Researcher: A phenylalanine sits on a strand at the heart of this site, on a bacterial SpoVG family protein.

The target sequence is: MKVSVKANKLEASSNNVQGLCTVTFGDAFAVKNISIVESKKGGNFVSMPSFKTKTVDEEGNPIFKDIAFPITKEFREKLFAKIMESYESGEAVEFEWE

The starting minibinder is: GDAEIERLVEELVAALKRAGLLTKGLKAALREKSGSELIRIYKQAQISRAQATDETTKELYQILHYTTKQVMLQ

Computed backbone of the complex, before any changes:
């Protein structure tokens, strides 16, 4: 199955979000609003799109859940590496996955 | 390595279970971790949630995943 990845760098960002990514599966299904985020503890991480649940934590902050995410270690490692590759180069990246 | 992070994630989930899903103590423990450790915990929590079969265990890993992200954003 063909997986296409395109990340765009955000300039003049007002928060920790450094980029936005779209992943397309088989030219037929897209996941949008994948973000590349700078941790205040150092390093970047990929954040999948999420929704606000009706629950709050004990500090009153809304709890968010990811709406789409990789479910195997191997696919997560490959996909997120390709997301970062596209982010750093600014170019679309494609790969095959069984 | 990965085995160490897997054990740590299981310990954090056990602590969260004892606390009745309260995140205050969990945040304190996570704040002591390095940035690279937090990114690894964040990854492992998502994988462990996907592998879990019961909804209570899935919820615990989801809370760990969310809470780790909050610590990285503070």
């Amino acid at each position: 199955m063909k997986v296409s990845v395109k990340a765009n760098k955000l300039e003049a960002s007002s928060n920790n979000v450094q980029g936005l990514c779209t992943v397309t599966f088989g030219d037929a299904f897209a996941v949008k609003n994948i973000s590349i985020v700078e941790s205040k503890k150092g390093g970047n991480f990929v954040s999948m799109p999420s929704f606000k649940t009706k629950t709050v934590d004990e500090e009153g902050n809304p709890i968010f859940k990811d709406i789409a995410f990789p479910i195997t270690k191997e696919f997560r490692e490959k996909l997120f590496a390709k997301i970062m590759e596209s982010y750093e180069s600014g170019e679309a990246v494609e790969f095959e996955w069984e | 390595g990965d085995a160490e992070i897997e054990r740590l994630v299981e310990e954090l989930v056990a602590a969260l279970k004892r606390a009745g899903l309260l995140t205050k103590g969990l945040k304190a423990a996570l704040r002591e971790k390095s940035g690279s450790e937090l990114i690894r915990i964040y990854k492992q929590a998502q994988i462990s949630r996907a592998q879990a079969t019961d909804e209570t265990t899935k919820e615990l890993y989801q809370i760990l995943h969310y809470t780790t992200k909050q610590v990285m954003l503070q």

How do they meet?

Modeller: That residue, target Phe45, lies against binder Tyr42, Lys69 and Met72. The binder's third and fourth helices supply most of the interface, while its second meets an acidic target loop. All structures and binding outcomes here are computed, not measured. Each trial alters the baseline, the best design so far.

Researcher: Can Leu22Lys with Tyr66His be regarded as beneficial?

Modeller: Yes, predicted binding improves, making this the baseline. Binder His66 still rests against target Ile63 and Phe64, but hydrogen-bonds to the backbone of Phe64 rather than Pro62. That may outweigh new like-charge encounters, including binder Arg49 near target Lys65. Position 22 only grazes target Glu58 either way.

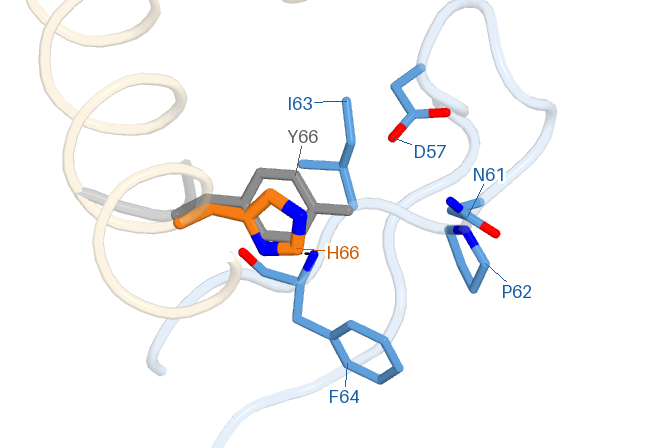
Tyr66His, old side chain gray and new orange, with target Pro62, Ile63 and Phe64 in blue. Only one of the repeated predictions is pictured each time, with dashes for its possible hydrogen bonds; the text goes by what most predictions agree on, which may be fewer bonds.

Researcher: Would Arg49Asn with Gln62Asn be worth keeping?

Modeller: Yes, modelled binding improves, and both carry forward. Removing binder Arg49 plausibly relieves repulsion from target Lys65. The shorter Asn62 stops packing against Lys65 but retains the hydrogen bond to target Phe64's backbone. Binder His66 trades contact with target Ile63 for a hydrogen bond to Asp66.

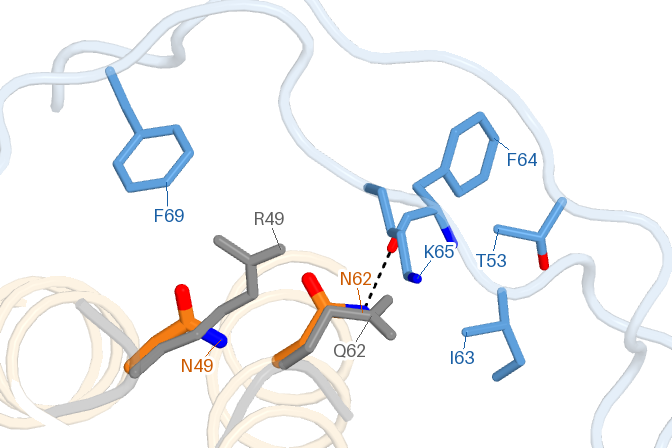
Gln62Asn and Arg49Asn with target Phe64, Lys65 and Phe69.

Researcher: Do Lys33Arg, Ala50Gly and Gln70Leu weaken the interaction?

Modeller: Yes, greatly in the prediction, so the baseline stays. Binder Lys33 made a backbone hydrogen bond to target Lys41, Ala50 touched target Ile71, and Gln70 was peripheral. The variant cannot be placed reliably, though glycine might loosen the third helix.

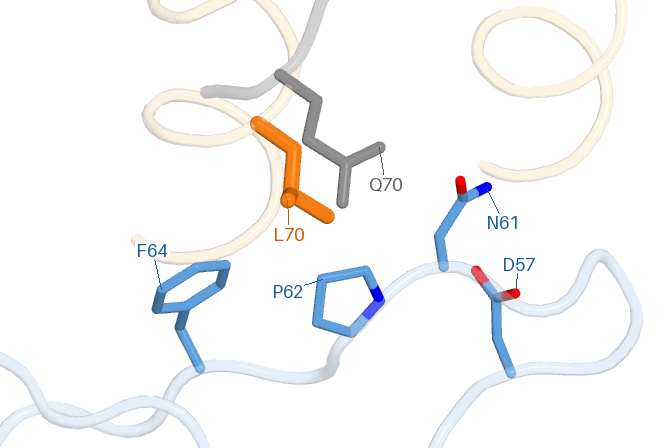
Gln70Leu with target Asp57, Asn61 and Pro62.

Researcher: True or false: Tyr42Phe with Glu59Lys makes a weaker binder.

Modeller: True, it is predicted to be far weaker and is dropped. Binder Tyr42 lay against target Phe45, while binder Glu59 had no lasting contact. Without a trustworthy pose, the lost hydroxyl and the reversed charge both remain suspects.

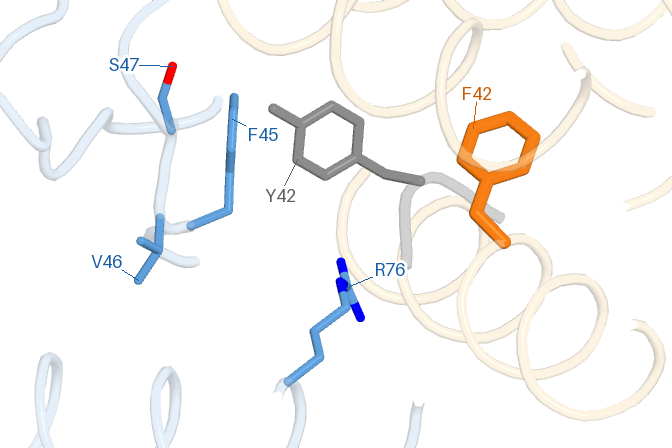
Tyr42Phe with target Phe45, Val46 and Ser47.

Researcher: Are Asn62Val and Lys69Met beneficial together?

Modeller: No, computed binding falls sharply, and neither stays. Their placement is uncertain, but these nonpolar side chains cannot reproduce the hydrogen bonds from binder Asn62 to target Phe64's backbone and from binder Lys69 to target Ser47.

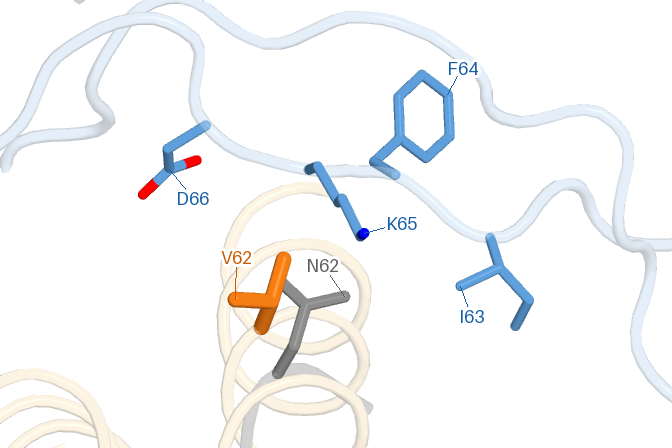
Asn62Val laid onto the earlier pose, with target Phe64 and Lys65.

Researcher: If Lys24Tyr, Tyr42Phe and Gln70Leu were adopted, would they be worth keeping?

Modeller: No, expected binding declines steeply. No dependable arrangement shows what becomes of binder Lys24's backbone bond to target Glu58, or Tyr42's packing. Tyr42Phe and Gln70Leu have each now featured in two losses, but never alone.

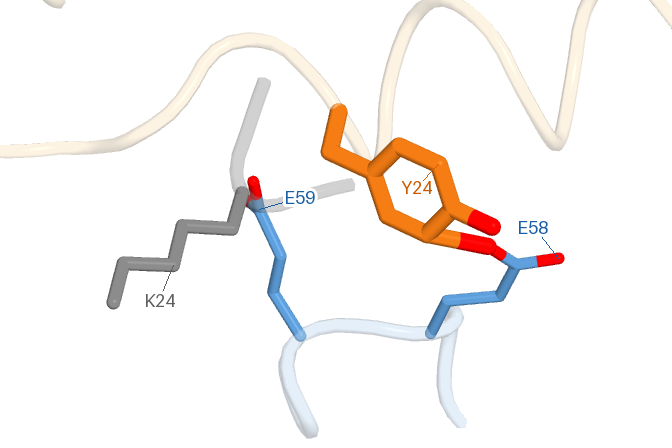
Lys24Tyr with target Glu58 and Glu59.

Researcher: Does Tyr42Arg with Gln46Ile weaken the interaction?

Modeller: Yes, the predicted loss is large, so both are discarded. Binder Gln46 hydrogen-bonded to target Asp66 and Arg76, which isoleucine's side chain cannot do, and arginine removes an aromatic partner of target Phe45. Either might matter, but the new geometry is unresolved.

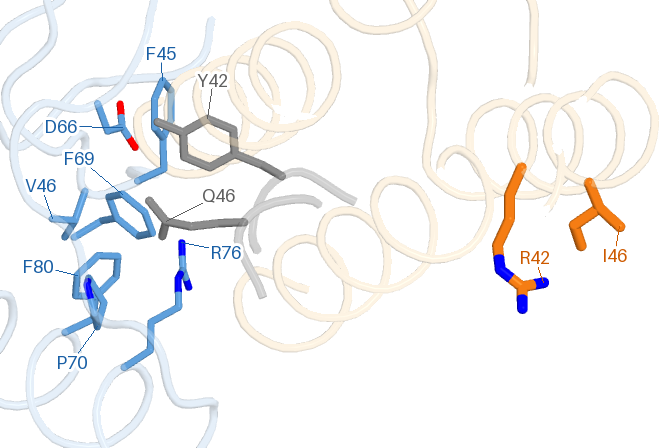
Gln46Ile and Tyr42Arg laid onto the earlier pose, with target Phe45, Asp66 and Arg76.

Researcher: True or false: Ile39Met with Ala50Gly weakens binding.

Modeller: True, modelled binding is far weaker, and the baseline holds. Binder Ile39 sat against target Gly43, and Ala50 against target Ile71. No convincing complex emerges. Glycine at 50 is again a suspect, though the longer methionine could also fit poorly.

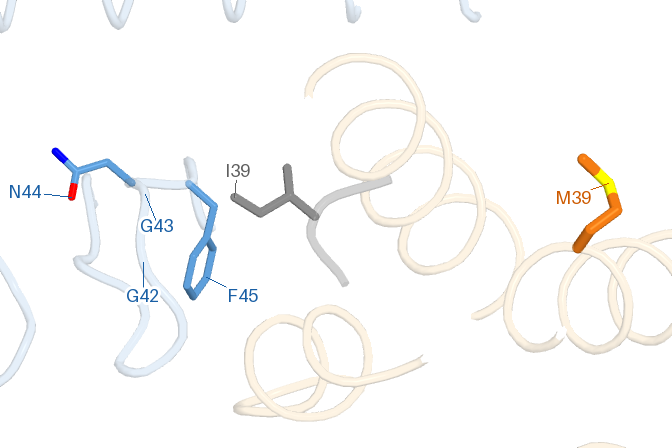
Ile39Met laid onto the earlier pose, with target Gly43 and Phe45.

Researcher: Can Tyr42Asp with Ile47Glu be considered beneficial?

Modeller: No, the pair is predicted to be very detrimental and is rejected. Binder Asp42 loses contact with target Phe45. Glu47 still lies along target Lys73 and Arg76, but brings negative charge near target Glu77. Lost packing and repulsion probably outweigh binder Gln51's new hydrogen bond to target Ile71's backbone.

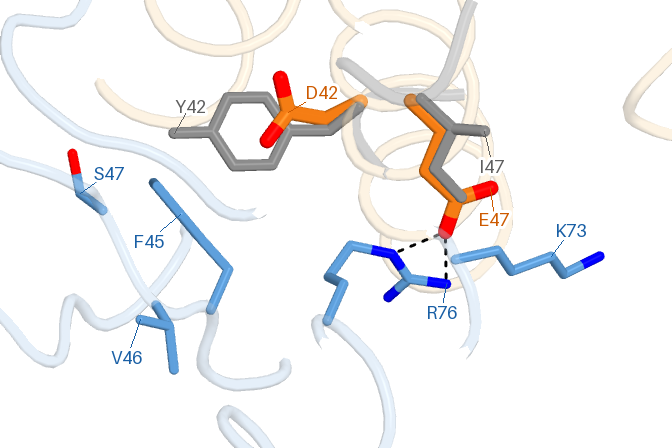
Ile47Glu and Tyr42Asp with target Phe45, Lys73 and Arg76.

Researcher: Would Lys24Glu with His65Ala be worth adopting?

Modeller: No, computed binding declines greatly. Binder position 24 loses its backbone bond to target Glu58, perhaps because the acidic loop repels glutamate. Ala65 gives up a faint contact with target Asp66, and binder Asn62 and His66 lose their hydrogen bonds, so either change could be responsible.

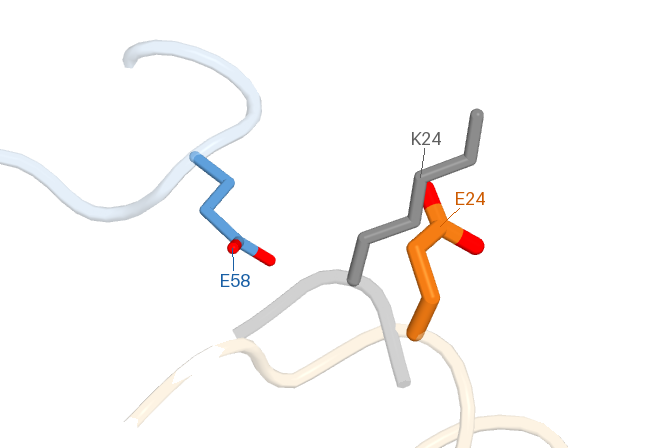
Lys24Glu with target Glu58.

Researcher: Do Gln46Tyr and Ala50Arg loosen the interaction?

Modeller: Yes, severely in the model, and neither is retained. Binder Tyr46 hydrogen-bonds to target Pro70's backbone instead of Asp66 and Arg76. Arg50 meets target Phe69 rather than Ile71, and binder Ile47 leaves target Arg76. The added bulk may disturb this patch.

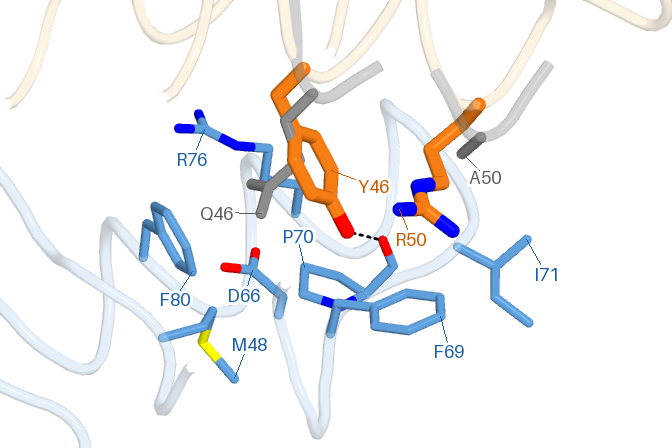
Gln46Tyr and Ala50Arg with target Asp66, Phe69, Pro70 and Arg76.

Researcher: True or false: Lys27Arg, Ile47Val and Gln74Glu make a weaker binder.

Modeller: True, far weaker by prediction, so the baseline stands. Binder Val47 preserves its packing and Glu74 stays marginal, but Arg27, though still positive, loses the salt bridges to target Asp57 and Glu59. Bridges from binder Asp2 to target Lys73 and binder Lys43 to target Glu77 also vanish, suggesting that lost charge pairing is the cost.

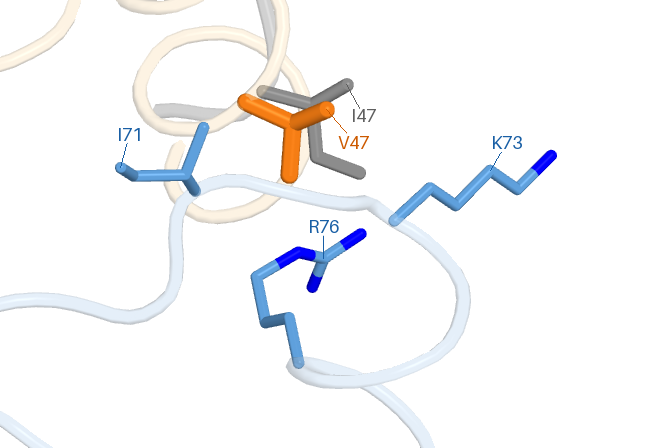
Ile47Val with target Ile71, Lys73 and Arg76.

Researcher: Is Asp2Asn with Tyr42Arg beneficial?

Modeller: No, expected binding drops heavily, and both are set aside. Binder Asn2 cannot keep the salt bridge to target Lys73. Arg42 still touches target Phe45 and adds a hydrogen bond to Val46's backbone, but binder Thr23 and His66 each lose a bond. A local gain need not help the whole interface.

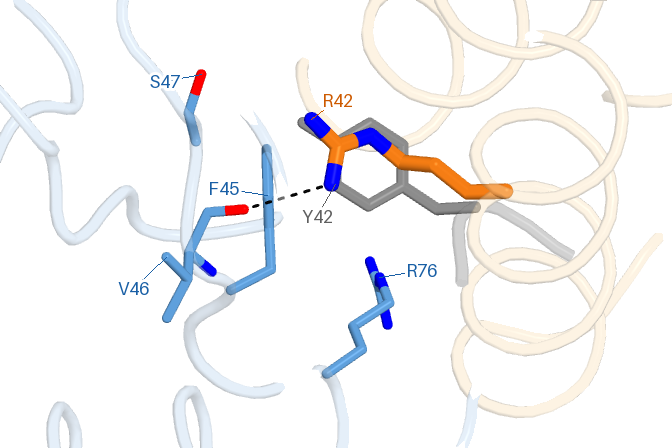
Tyr42Arg with target Phe45, Val46 and Arg76.

Researcher: Are Lys22Arg and Met72Trp worth keeping?

Modeller: No, predicted binding is much poorer. Binder Lys22 only brushed the target, whereas Met72 nestled against target Ser39 and Phe45, with backbone bonds to Ser39 and Lys40. Tryptophan may be too bulky there, although no reliable pose confirms it.

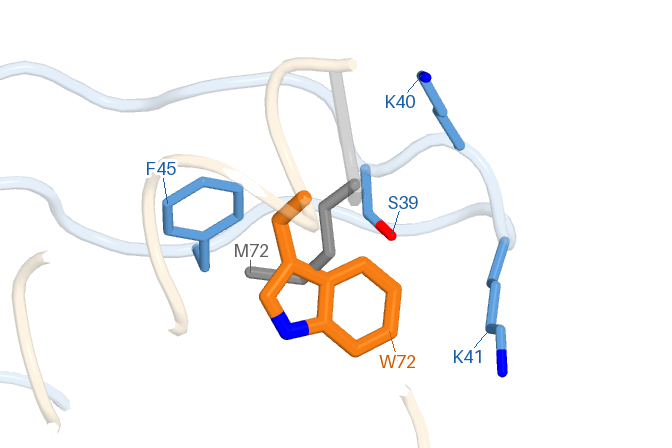
Met72Trp with target Ser39, Lys40 and Phe45.

Researcher: Do Leu8Ile, Gln46His and Asn49Met weaken the interaction?

Modeller: No, the modelled interaction tightens, and this becomes the baseline. Binder His46 preserves the hydrogen bonds to target Asp66 and Arg76, now leaning on Arg76 instead of Phe69. Met49 covers target Phe69, which asparagine hardly reached, and its flexible nonpolar chain should suit that ring. Binder Ala50 also meets Phe69, and Tyr42 bonds to target Val46's backbone. Ile8 makes no persistent contact, but the credit cannot be divided.

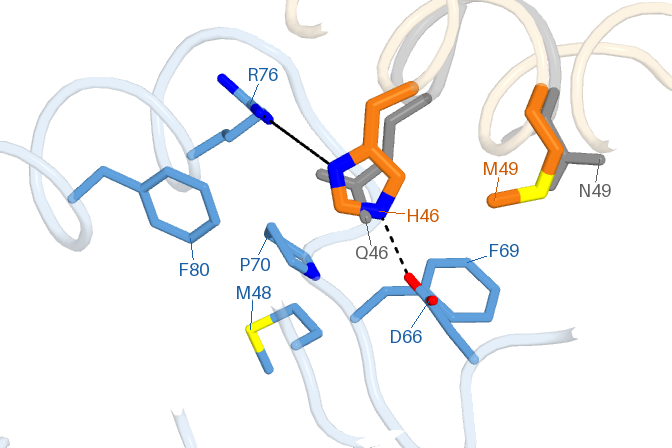
Gln46His and Asn49Met with target Asp66, Phe69 and Arg76.

Researcher: True or false: Ala29Val, His46Asn and Met72Leu weaken binding.

Modeller: True, computed binding is far weaker, so none carries forward. Binder Val29 stays off the interface, and Leu72 keeps methionine's contacts. Asn46 retains its hydrogen bonds but stops packing against target Arg76. That may contribute, as may the loss of binder Tyr42's bond to target Val46 and binder Lys43's bridge to target Glu77.

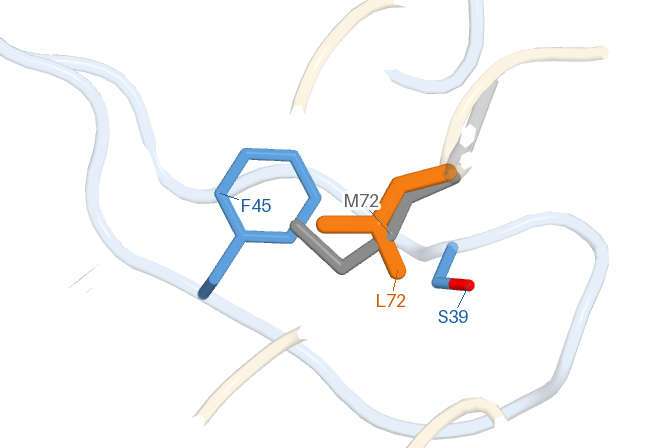
Met72Leu with target Ser39 and Phe45.

Researcher: Can Lys22Ile with Lys33Asp be regarded as beneficial?

Modeller: No, the predicted harm is large, and the baseline remains. Binder Ile22 has no stable contact, Asp33 loses the backbone bond to target Lys41, and binder Thr23 and Asp2 lose their bonds to target Glu58 and Lys73, respectively. Both changes lie in loops, so they may reposition neighbouring helices.

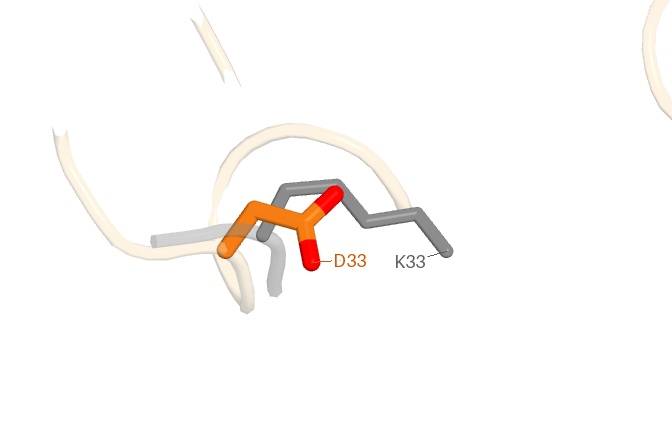
Lys33Asp, with no target residue near enough to draw.

Researcher: Which design is best overall?

Modeller: The one carrying Leu8Ile, Leu22Lys, Gln46His, Arg49Met, Gln62Asn and Tyr66His. It is predicted to bind far better than the start, with a confidently modelled interface.

Its sequence is: GDAEIERIVEELVAALKRAGLKTKGLKAALREKSGSELIRIYKQAHISMAQATDETTKELYNILHHTTKQVMLQ

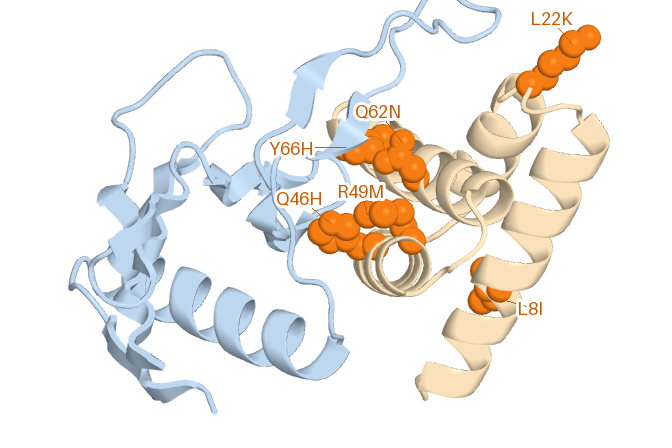
The final complex, target pale blue and binder pale orange, with side chains that differ from the start as orange spheres.

Researcher: What does this target want from a binder?

Modeller: The predictions favor surrounding target Phe45 with binder Tyr42, Lys69 and Met72, and covering target Phe69 with nonpolar Met49 and small Ala50. Binder position 46 seems to need both hydrogen bonding and packing, as histidine provides at target Asp66 and Arg76, with hydrophobic Ile47 alongside. The binder's polar Asn62 and His66 suit target Phe64 and Asp66. Charges pair around the rim: binder Lys27 with target Asp57 and Glu59, binder Lys43 with target Glu77, and binder Asp2 with target Lys73.

Since changes always came in groups, individual preferences are inferences. On the binder, the predictions discourage replacing Tyr42, glycine or arginine at 50, tryptophan at 72, acids at 24 or 47, and nonpolar substitutes for the hydrogen-bonding side chains at 46, 62 and 69.